The target is a DUF4404 family protein from Gammaproteobacteria.

Target sequence: MKDAGSKLKTLANELRQALQDEESPDQEALGLLQNLEADLHQVIEQNLSTNEMSDLLAELQTRFAVSHPVAERYIRDIIDTLGKMGI

Starting minibinder: SKFTAEQLMRWVENVARLLGLPASTVERGEREVERIGREGDEVTEEAIDRFIRVLERERERAERAGDEEAADSIERMIRVARIYREQVREAAA

Structure prediction before any mutation:
């Protein structure tokens, strides 16, 4: 059962890298990602989720769907992985 | 750079799941996205406005039914749909 938590960590790292590698990094998205990373850490360690995390994911998905096509796949995979964990 | 109904559908499915929208609301929203896709290749700001109006009608229905949890989830989706609309508008500028 190592797969989901490890996958979340990898996806979060790839998402951060993709956002930072853009020519004009979106600082608002990076700030939201920092909050998401903290929430994902709690999910991985304690299997706890909040409505605040859902709102962060929804806002990130929305921004990525339009403005960050490379990063959009990573956030989608994070959402799918959380769903498989029952969260 | 073009925004398609397929991208909008994926967005609806992901965000609706995250926010816990009622299944019937998701079905009605998805039907509107399908209609948008049949009207053209590119999703416009006006198309997102129509999608938002579907969600507003669904929120009102939930409010009349006294289903506050459903109404809250739909309102949260309307909020991010307005962000989506703004991002589409900015990308077109």
């Amino acid at each position: 059962m190592k797969d989901a938590g490890s996958k979340l960590k990898t996806l979060a790292n790839e998402l951060r890298q993709a956002l930072q590698d853009e020519e004009s990094p979106d600082q608002e998205a990076l700030g939201l990602l920092q909050n998401l990373e903290a929430d994902l850490h709690q999910v991985i360690e304690q299997n706890l989720s909040t409505n605040e995390m859902s709102d962060l994911l929804a806002e990130l998905q929305t921004r990525f769907a339009v403005s960050h096509p490379v990063a959009e796949r990573y956030i989608r995979d994070i959402i799918d992985t959380l769903g498989k964990m029952g969260i | 750079s073009k925004f398609t109904a397929e991208q909008l559908m994926r967005w609806v499915e992901n965000v609706a799941r995250l926010l816990g929208l009622p299944a019937s609301t998701v079905e009605r929203g998805e039907r509107e996205v399908e209609r948008i896709g049949r009207e053209g290749d590119e999703v416009t700001e006006e198309a997102i406005d129509r999608f938002i109006r579907v969600l507003e009608r669904e929120r009102e229905r939930a409010e009349r039914a006294g289903d506050e949890e459903a109404a809250d989830s739909i309102e949260r989706m309307i909020r991010v749909a307005r962000i989506y609309r703004e991002q589409v508008r900015e990308a077109a500028a």

Nothing here has been measured: every structure and every effect on binding is a computed prediction.

The first mutant is Val80→Pro, in binder helix 4, where the valine rests against target Ala58. Taken on its own, the swap is predicted to disfavor binding strongly, so the starting design remains the parent sequence. No reliable complex emerges, which leaves no contacts to explain the loss.

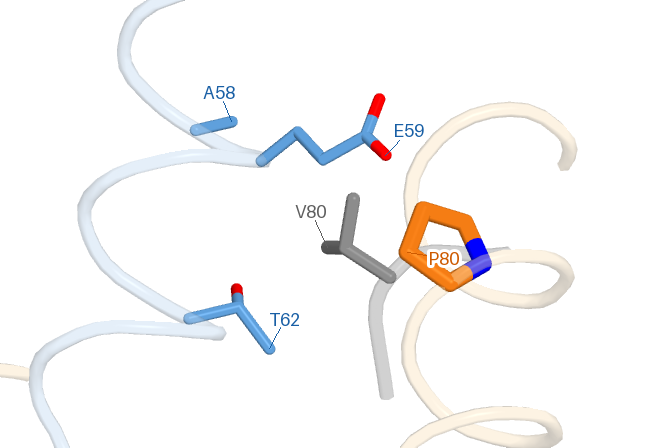
Val80→Pro overlaid on the parent pose near target Ala58, Glu59 and Thr62, with the old side chain gray, the new one orange and target residues blue. These views use one predicted model apiece and draw its polar contacts as dashes; the description keeps to bonds found in a majority of the models.

Leu18→Val/Val80→Pro pairs that proline with a swap in helix 1, where the leucine touches target Leu57, Ala58 and Ile79. If these go ahead, the parent sequence is expected to be much the better binder. The placement is again uncertain, and since the proline alone does the same, we learn little about the valine.

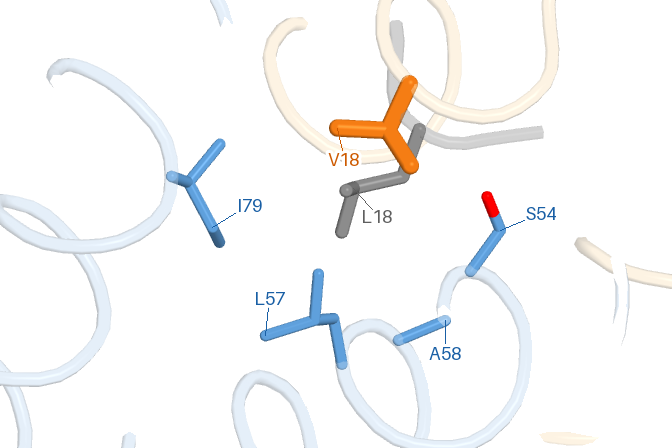
Leu18→Val overlaid on the parent pose, beside target Ser54, Leu57, Ala58 and Ile79.

Arg76→Tyr/Tyr84→Asp changes two helix 4 residues, an arginine salt-bridged to target Asp55 and a tyrosine lying against target Thr62 and Val66. The prediction classes this mutant as strongly affinity-reducing. It has no dependable pose, and either the lost charge pair or a carboxylate beside a nonpolar surface could be responsible.

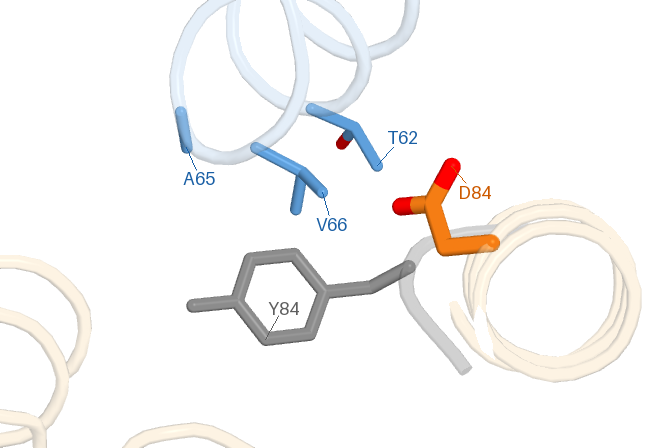
Tyr84→Asp overlaid on the parent pose, near target Thr62, Ala65 and Val66.

In Arg10→Gln/Ile83→Tyr, the helix 1 arginine has no consistent partner, while the helix 4 isoleucine meets target Glu59 and Thr62. Together, the swaps are predicted to disfavor binding heavily. The binder cannot be placed with confidence, perhaps because the ring is too bulky at position 83, though neither swap is tested alone.

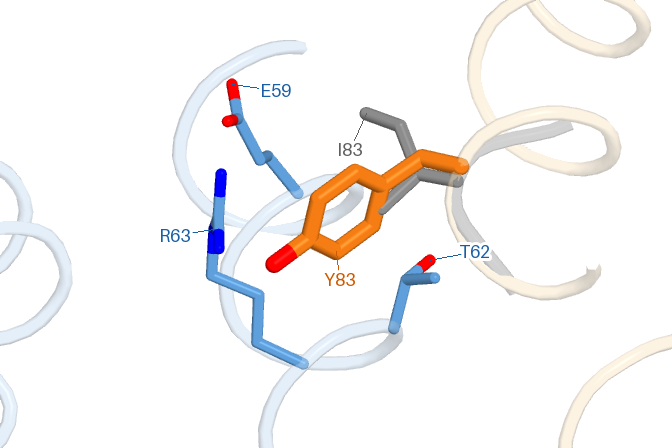
Ile83→Tyr on the parent pose, with target Glu59, Thr62 and Arg63.

Val80→Pro/Gln87→Met replaces the valine on target Ala58 and a helix 4 glutamine that touches target Val66 and hydrogen-bonds to Ser67. With both in place, the mutant is expected to outperform the parent sequence, and it takes over that role. Pro80 now sits against target Thr62, and Met87 against Thr62 and Arg63. Binder Arg76 gains hydrogen bonds to target Asn51 and binder Leu18 reaches target Ser54, while binder Tyr84 leaves target Val66. Since the proline alone fares badly, methionine makes the difference here, possibly because its flexible, nonpolar chain lets the helix settle differently.

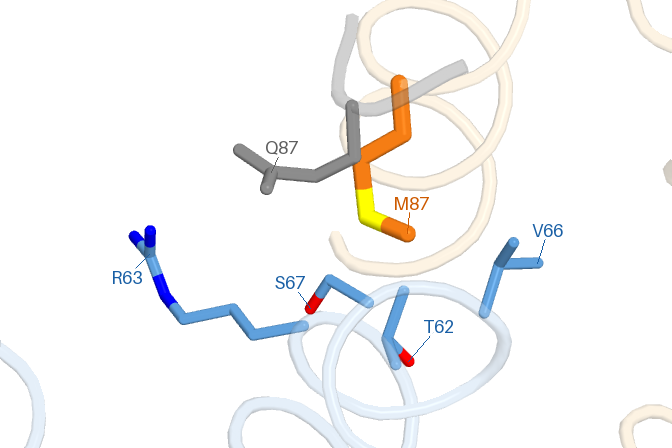
Gln87→Met among target Thr62, Arg63, Val66 and Ser67.

Leu19→Glu/Met87→Gly alters the helix 1 leucine covering target Ser54 and Ala58, and the methionine on target Thr62 and Arg63. The computed verdict is a large reduction in affinity. No convincing complex forms; burying a charge and stripping away a side chain are both plausible costs.

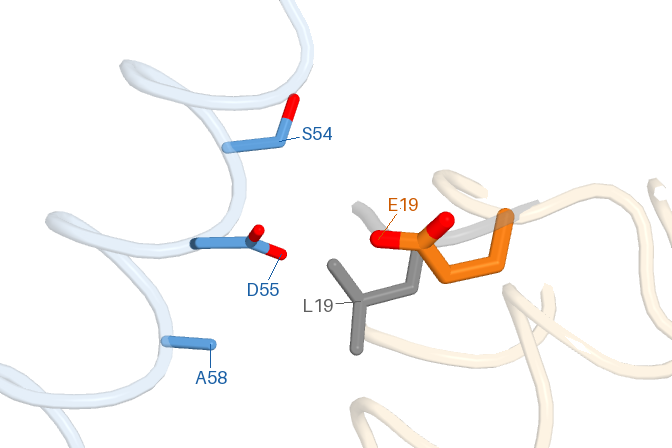
Leu19→Glu on the parent pose, facing target Ser54, Asp55 and Ala58.

Phe3→Trp/Arg76→Ser involves a loop phenylalanine on target Val66 and the arginine that holds target Asn51 and Asp55. Taken as a pair, the swaps sharply disfavor binding in the prediction. The pose is unresolved. Serine is probably too short to replace the arginine's bonds, though the larger ring may also matter.

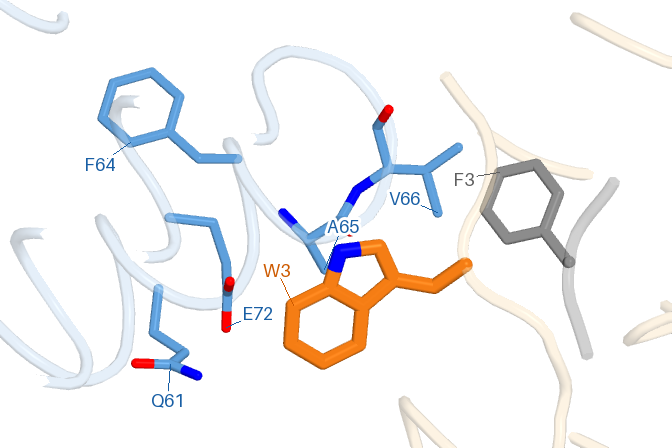
Phe3→Trp on the parent pose, near target Ala65, Val66 and Glu72.

Leu18→Ile/Arg76→Phe exchanges that same arginine along with the leucine nestled among target Ser54, Leu57, Ala58 and Ile79. If both are made, the parent sequence is expected to bind far better. There is no trustworthy pose to inspect, but phenylalanine cannot supply the arginine's charge or hydrogen bonds, so the isoleucine need not be at fault.

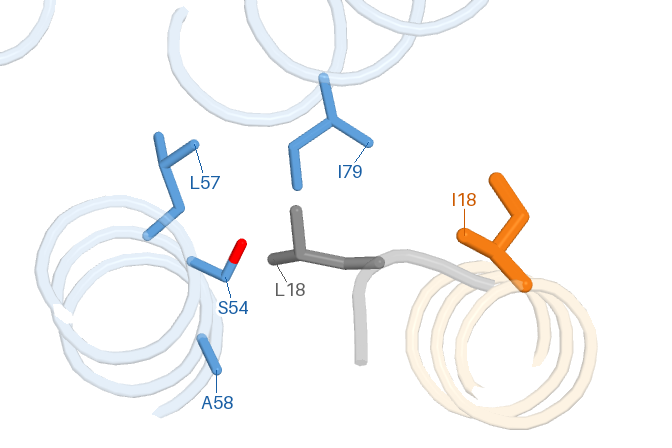
Leu18→Ile on the parent pose, among target Ser54, Leu57, Ala58 and Ile79.

Val15→Leu/Ile83→Trp enlarges a helix 1 valine that only grazes target Ala58 and Gln61, and the isoleucine on target Glu59 and Thr62. This mutant is modelled as strongly affinity-reducing. Its docking is uncertain, and as with tyrosine, I suspect a ring crowds position 83, although both rings arrive with another swap.

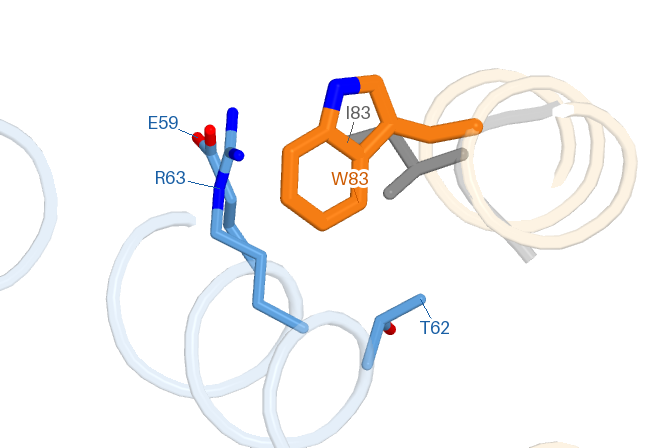
Ile83→Trp on the parent pose, beside target Glu59, Thr62 and Arg63.

Leu18→Arg/Val88→Ile changes the leucine on the target's Leu57 and Ile79 patch, plus a helix 4 valine with no lasting target contact. The combination is predicted to weigh heavily against binding. It gives no credible arrangement, possibly because a long, charged side chain suits that mostly nonpolar patch poorly.

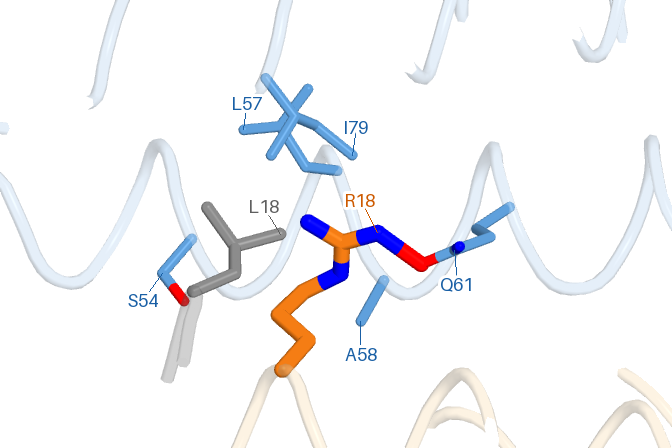
Leu18→Arg with target Ser54, Leu57, Ala58, Gln61 and Ile79.

In Trp11→Asn/Met87→Thr, the helix 1 tryptophan leans on and hydrogen-bonds to target Thr62, and the methionine touches target Thr62 and Arg63. Should these go ahead, the parent sequence stays far ahead in predicted binding. The mutant finds no definite position, and shrinking both residues probably leaves target Thr62 poorly covered.

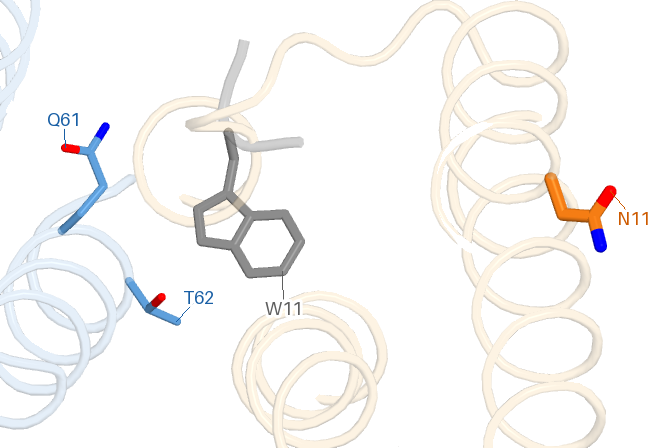
Trp11→Asn on the parent pose, next to target Gln61 and Thr62.

Leu18→Val now comes alone, at the site bordered by target Ser54, Leu57, Ala58 and Ile79. The prediction classes it as affinity-enhancing, and it joins the parent sequence. Valine keeps those partners, while binder Val15 closes onto target Ala58 and Gln61. The shorter side chain seems to let helix 1 sit more snugly, which suggests that its earlier poor showing came from having Pro80 without Met87.

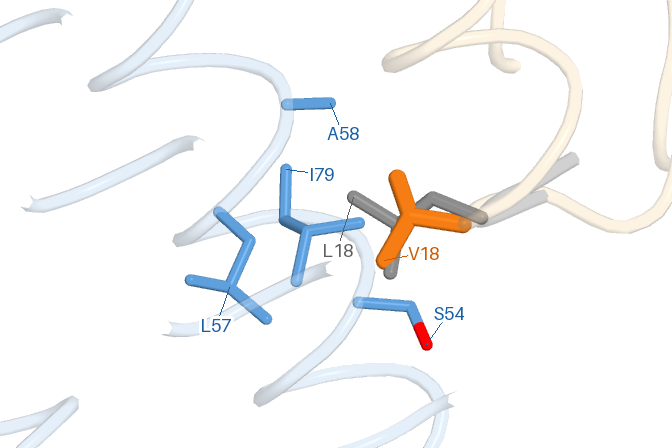
Leu18→Val against target Ser54, Leu57, Ala58 and Ile79.

Arg10→Pro/Asn14→Leu alters two helix 1 residues: the arginine lies near the target's like-charged Arg76, and the asparagine touches that residue and target Gln61. Together they are predicted to disfavor binding severely. No reliable pose remains. Any relief of repulsion may be outweighed by proline disturbing this helix, or by leucine facing polar neighbors.

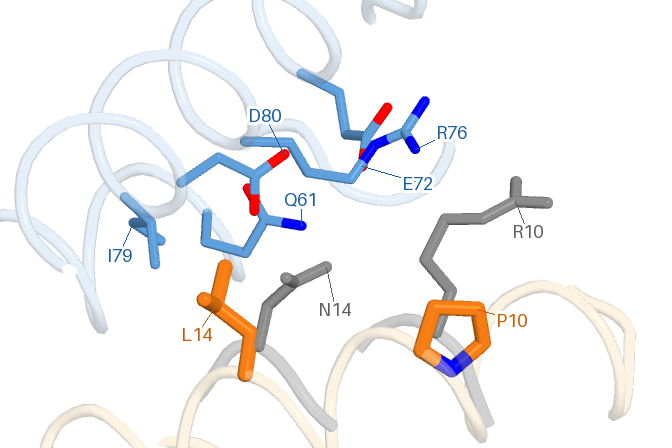
Arg10→Pro/Asn14→Leu on the parent pose, near target Gln61, Glu72, Arg76 and Asp80.

Arg79→His changes a helix 4 residue salt-bridged to target Glu59. If it is made, the parent sequence is expected to be the better binder. Histidine only brushes the glutamate. Binder Ile83 picks up target Arg63, but binder Trp11 and Val15 lose their packing against target Gln61 and Ala58, respectively. A shorter, mostly neutral side chain presumably cannot sustain the charge pair.

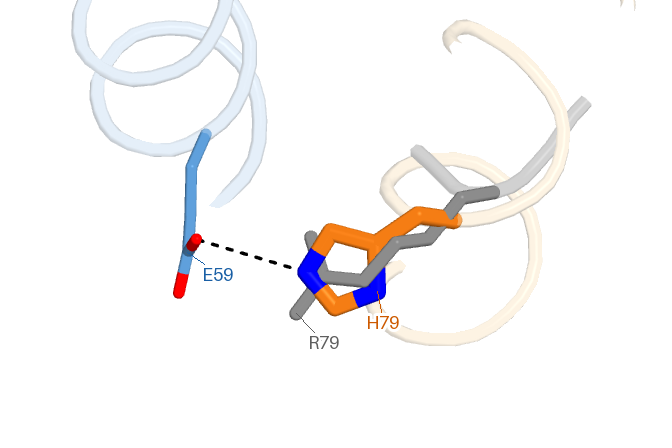
Arg79→His opposite target Glu59.

Phe3→Met/Gln7→Met replaces a loop residue and a helix 1 residue that both contact target Val66. It is computed to be strongly affinity-reducing. The binder shifts, with Met3 just skimming target Val66 and Met7 target Ala65. Binder Trp11 slips off target Gln61, and binder Val15 off both Ala58 and Gln61. The original pair may therefore help hold helix 1 in register.

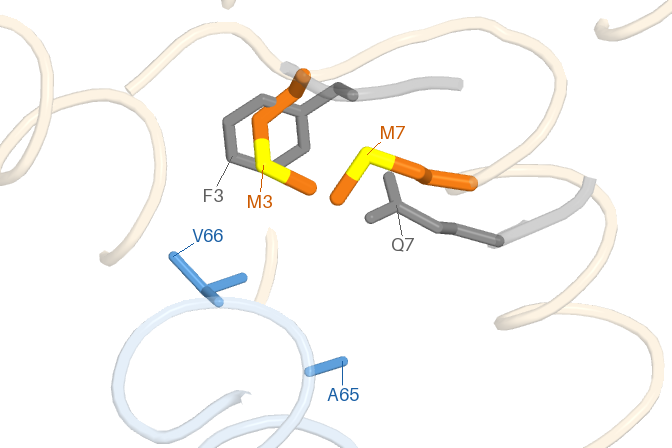
Phe3→Met/Gln7→Met beside target Ala65 and Val66.

Arg76→Gln isolates the binder arginine that salt-bridges target Asp55 and hydrogen-bonds to the side chain and backbone of target Asn51. Taken on its own, it is predicted to disfavor binding greatly. The complex is no longer well defined. Polarity alone seems insufficient without arginine's charge and reach, consistent with the tyrosine, serine and phenylalanine mutants.

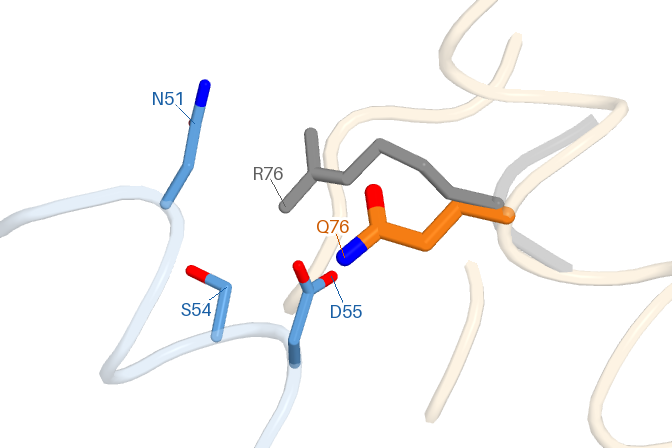
Arg76→Gln on the parent pose, with target Asn51, Ser54 and Asp55.

Gly29→Leu/Ile83→Lys changes a helix 2 glycine with no regular target contact and the isoleucine now resting on target Thr62. With these swaps, the mutant is expected to outperform the parent sequence, and both are kept. Leu29 likewise has no steady partner, while Lys83 holds target Thr62 despite the like charge of target Arg63 nearby. Binder Met87 loses that arginine, but binder Ser1 packs against target Val66 and hydrogen-bonds to its backbone, and binder Gln7 bonds to the backbone of target Ala65. Lysine's slender chain may fit where rings would not, or leucine may steady helix 2; their contributions cannot be separated.

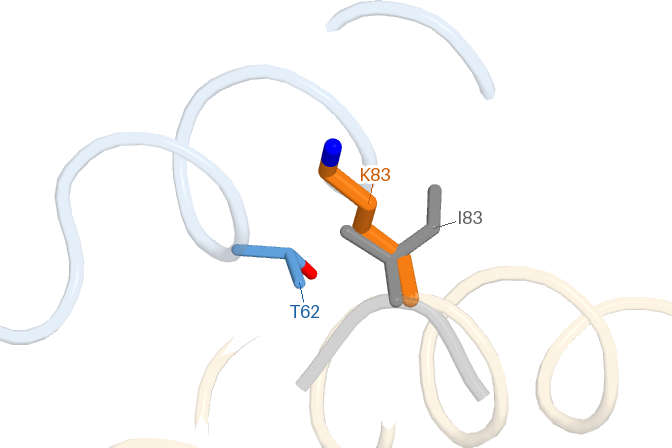
Ile83→Lys against target Thr62.

The best design thus carries Leu18→Val/Gly29→Leu/Val80→Pro/Ile83→Lys/Gln87→Met. Its interface is modelled with confidence, and it is predicted to bind far better than the starting design.

Final sequence: SKFTAEQLMRWVENVARVLGLPASTVERLEREVERIGREGDEVTEEAIDRFIRVLERERERAERAGDEEAADSIERMIRPARKYREMVREAAA

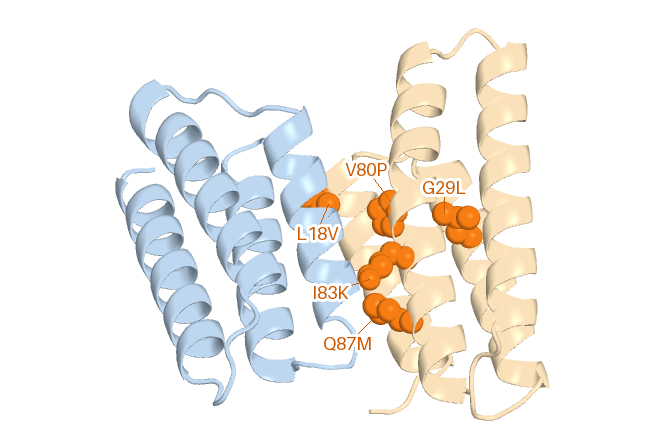
The whole final complex, with the target pale blue, the binder pale orange and side chains that differ from the start as orange spheres.

Against this target, the predictions favor close packing along the helix from Ser54 to Thr62, with polar anchors around it. On the binder, that means compact nonpolar residues at 15 and 18, leucine at 19, and Trp11, Tyr84 and Met87 gathered around target Thr62, joined by a nonaromatic side chain at 83. Binder Arg76 is the clearest anchor, engaging target Asn51 and Asp55; arginine is also preferred to histidine at 79, and binder Arg17 pairs with target Asp80. Binder Asn14 meets target Gln61 and Arg76, while binder Ser1, Phe3 and Gln7 hold the target's Ala65–Val66 loop. The predictions argue against replacing binder Arg76 or introducing Pro80 without Met87. Less firmly, since the evidence comes from paired swaps, they also discourage charges at 18, 19 or 84, rings at 83, and smaller side chains at 11 and 87.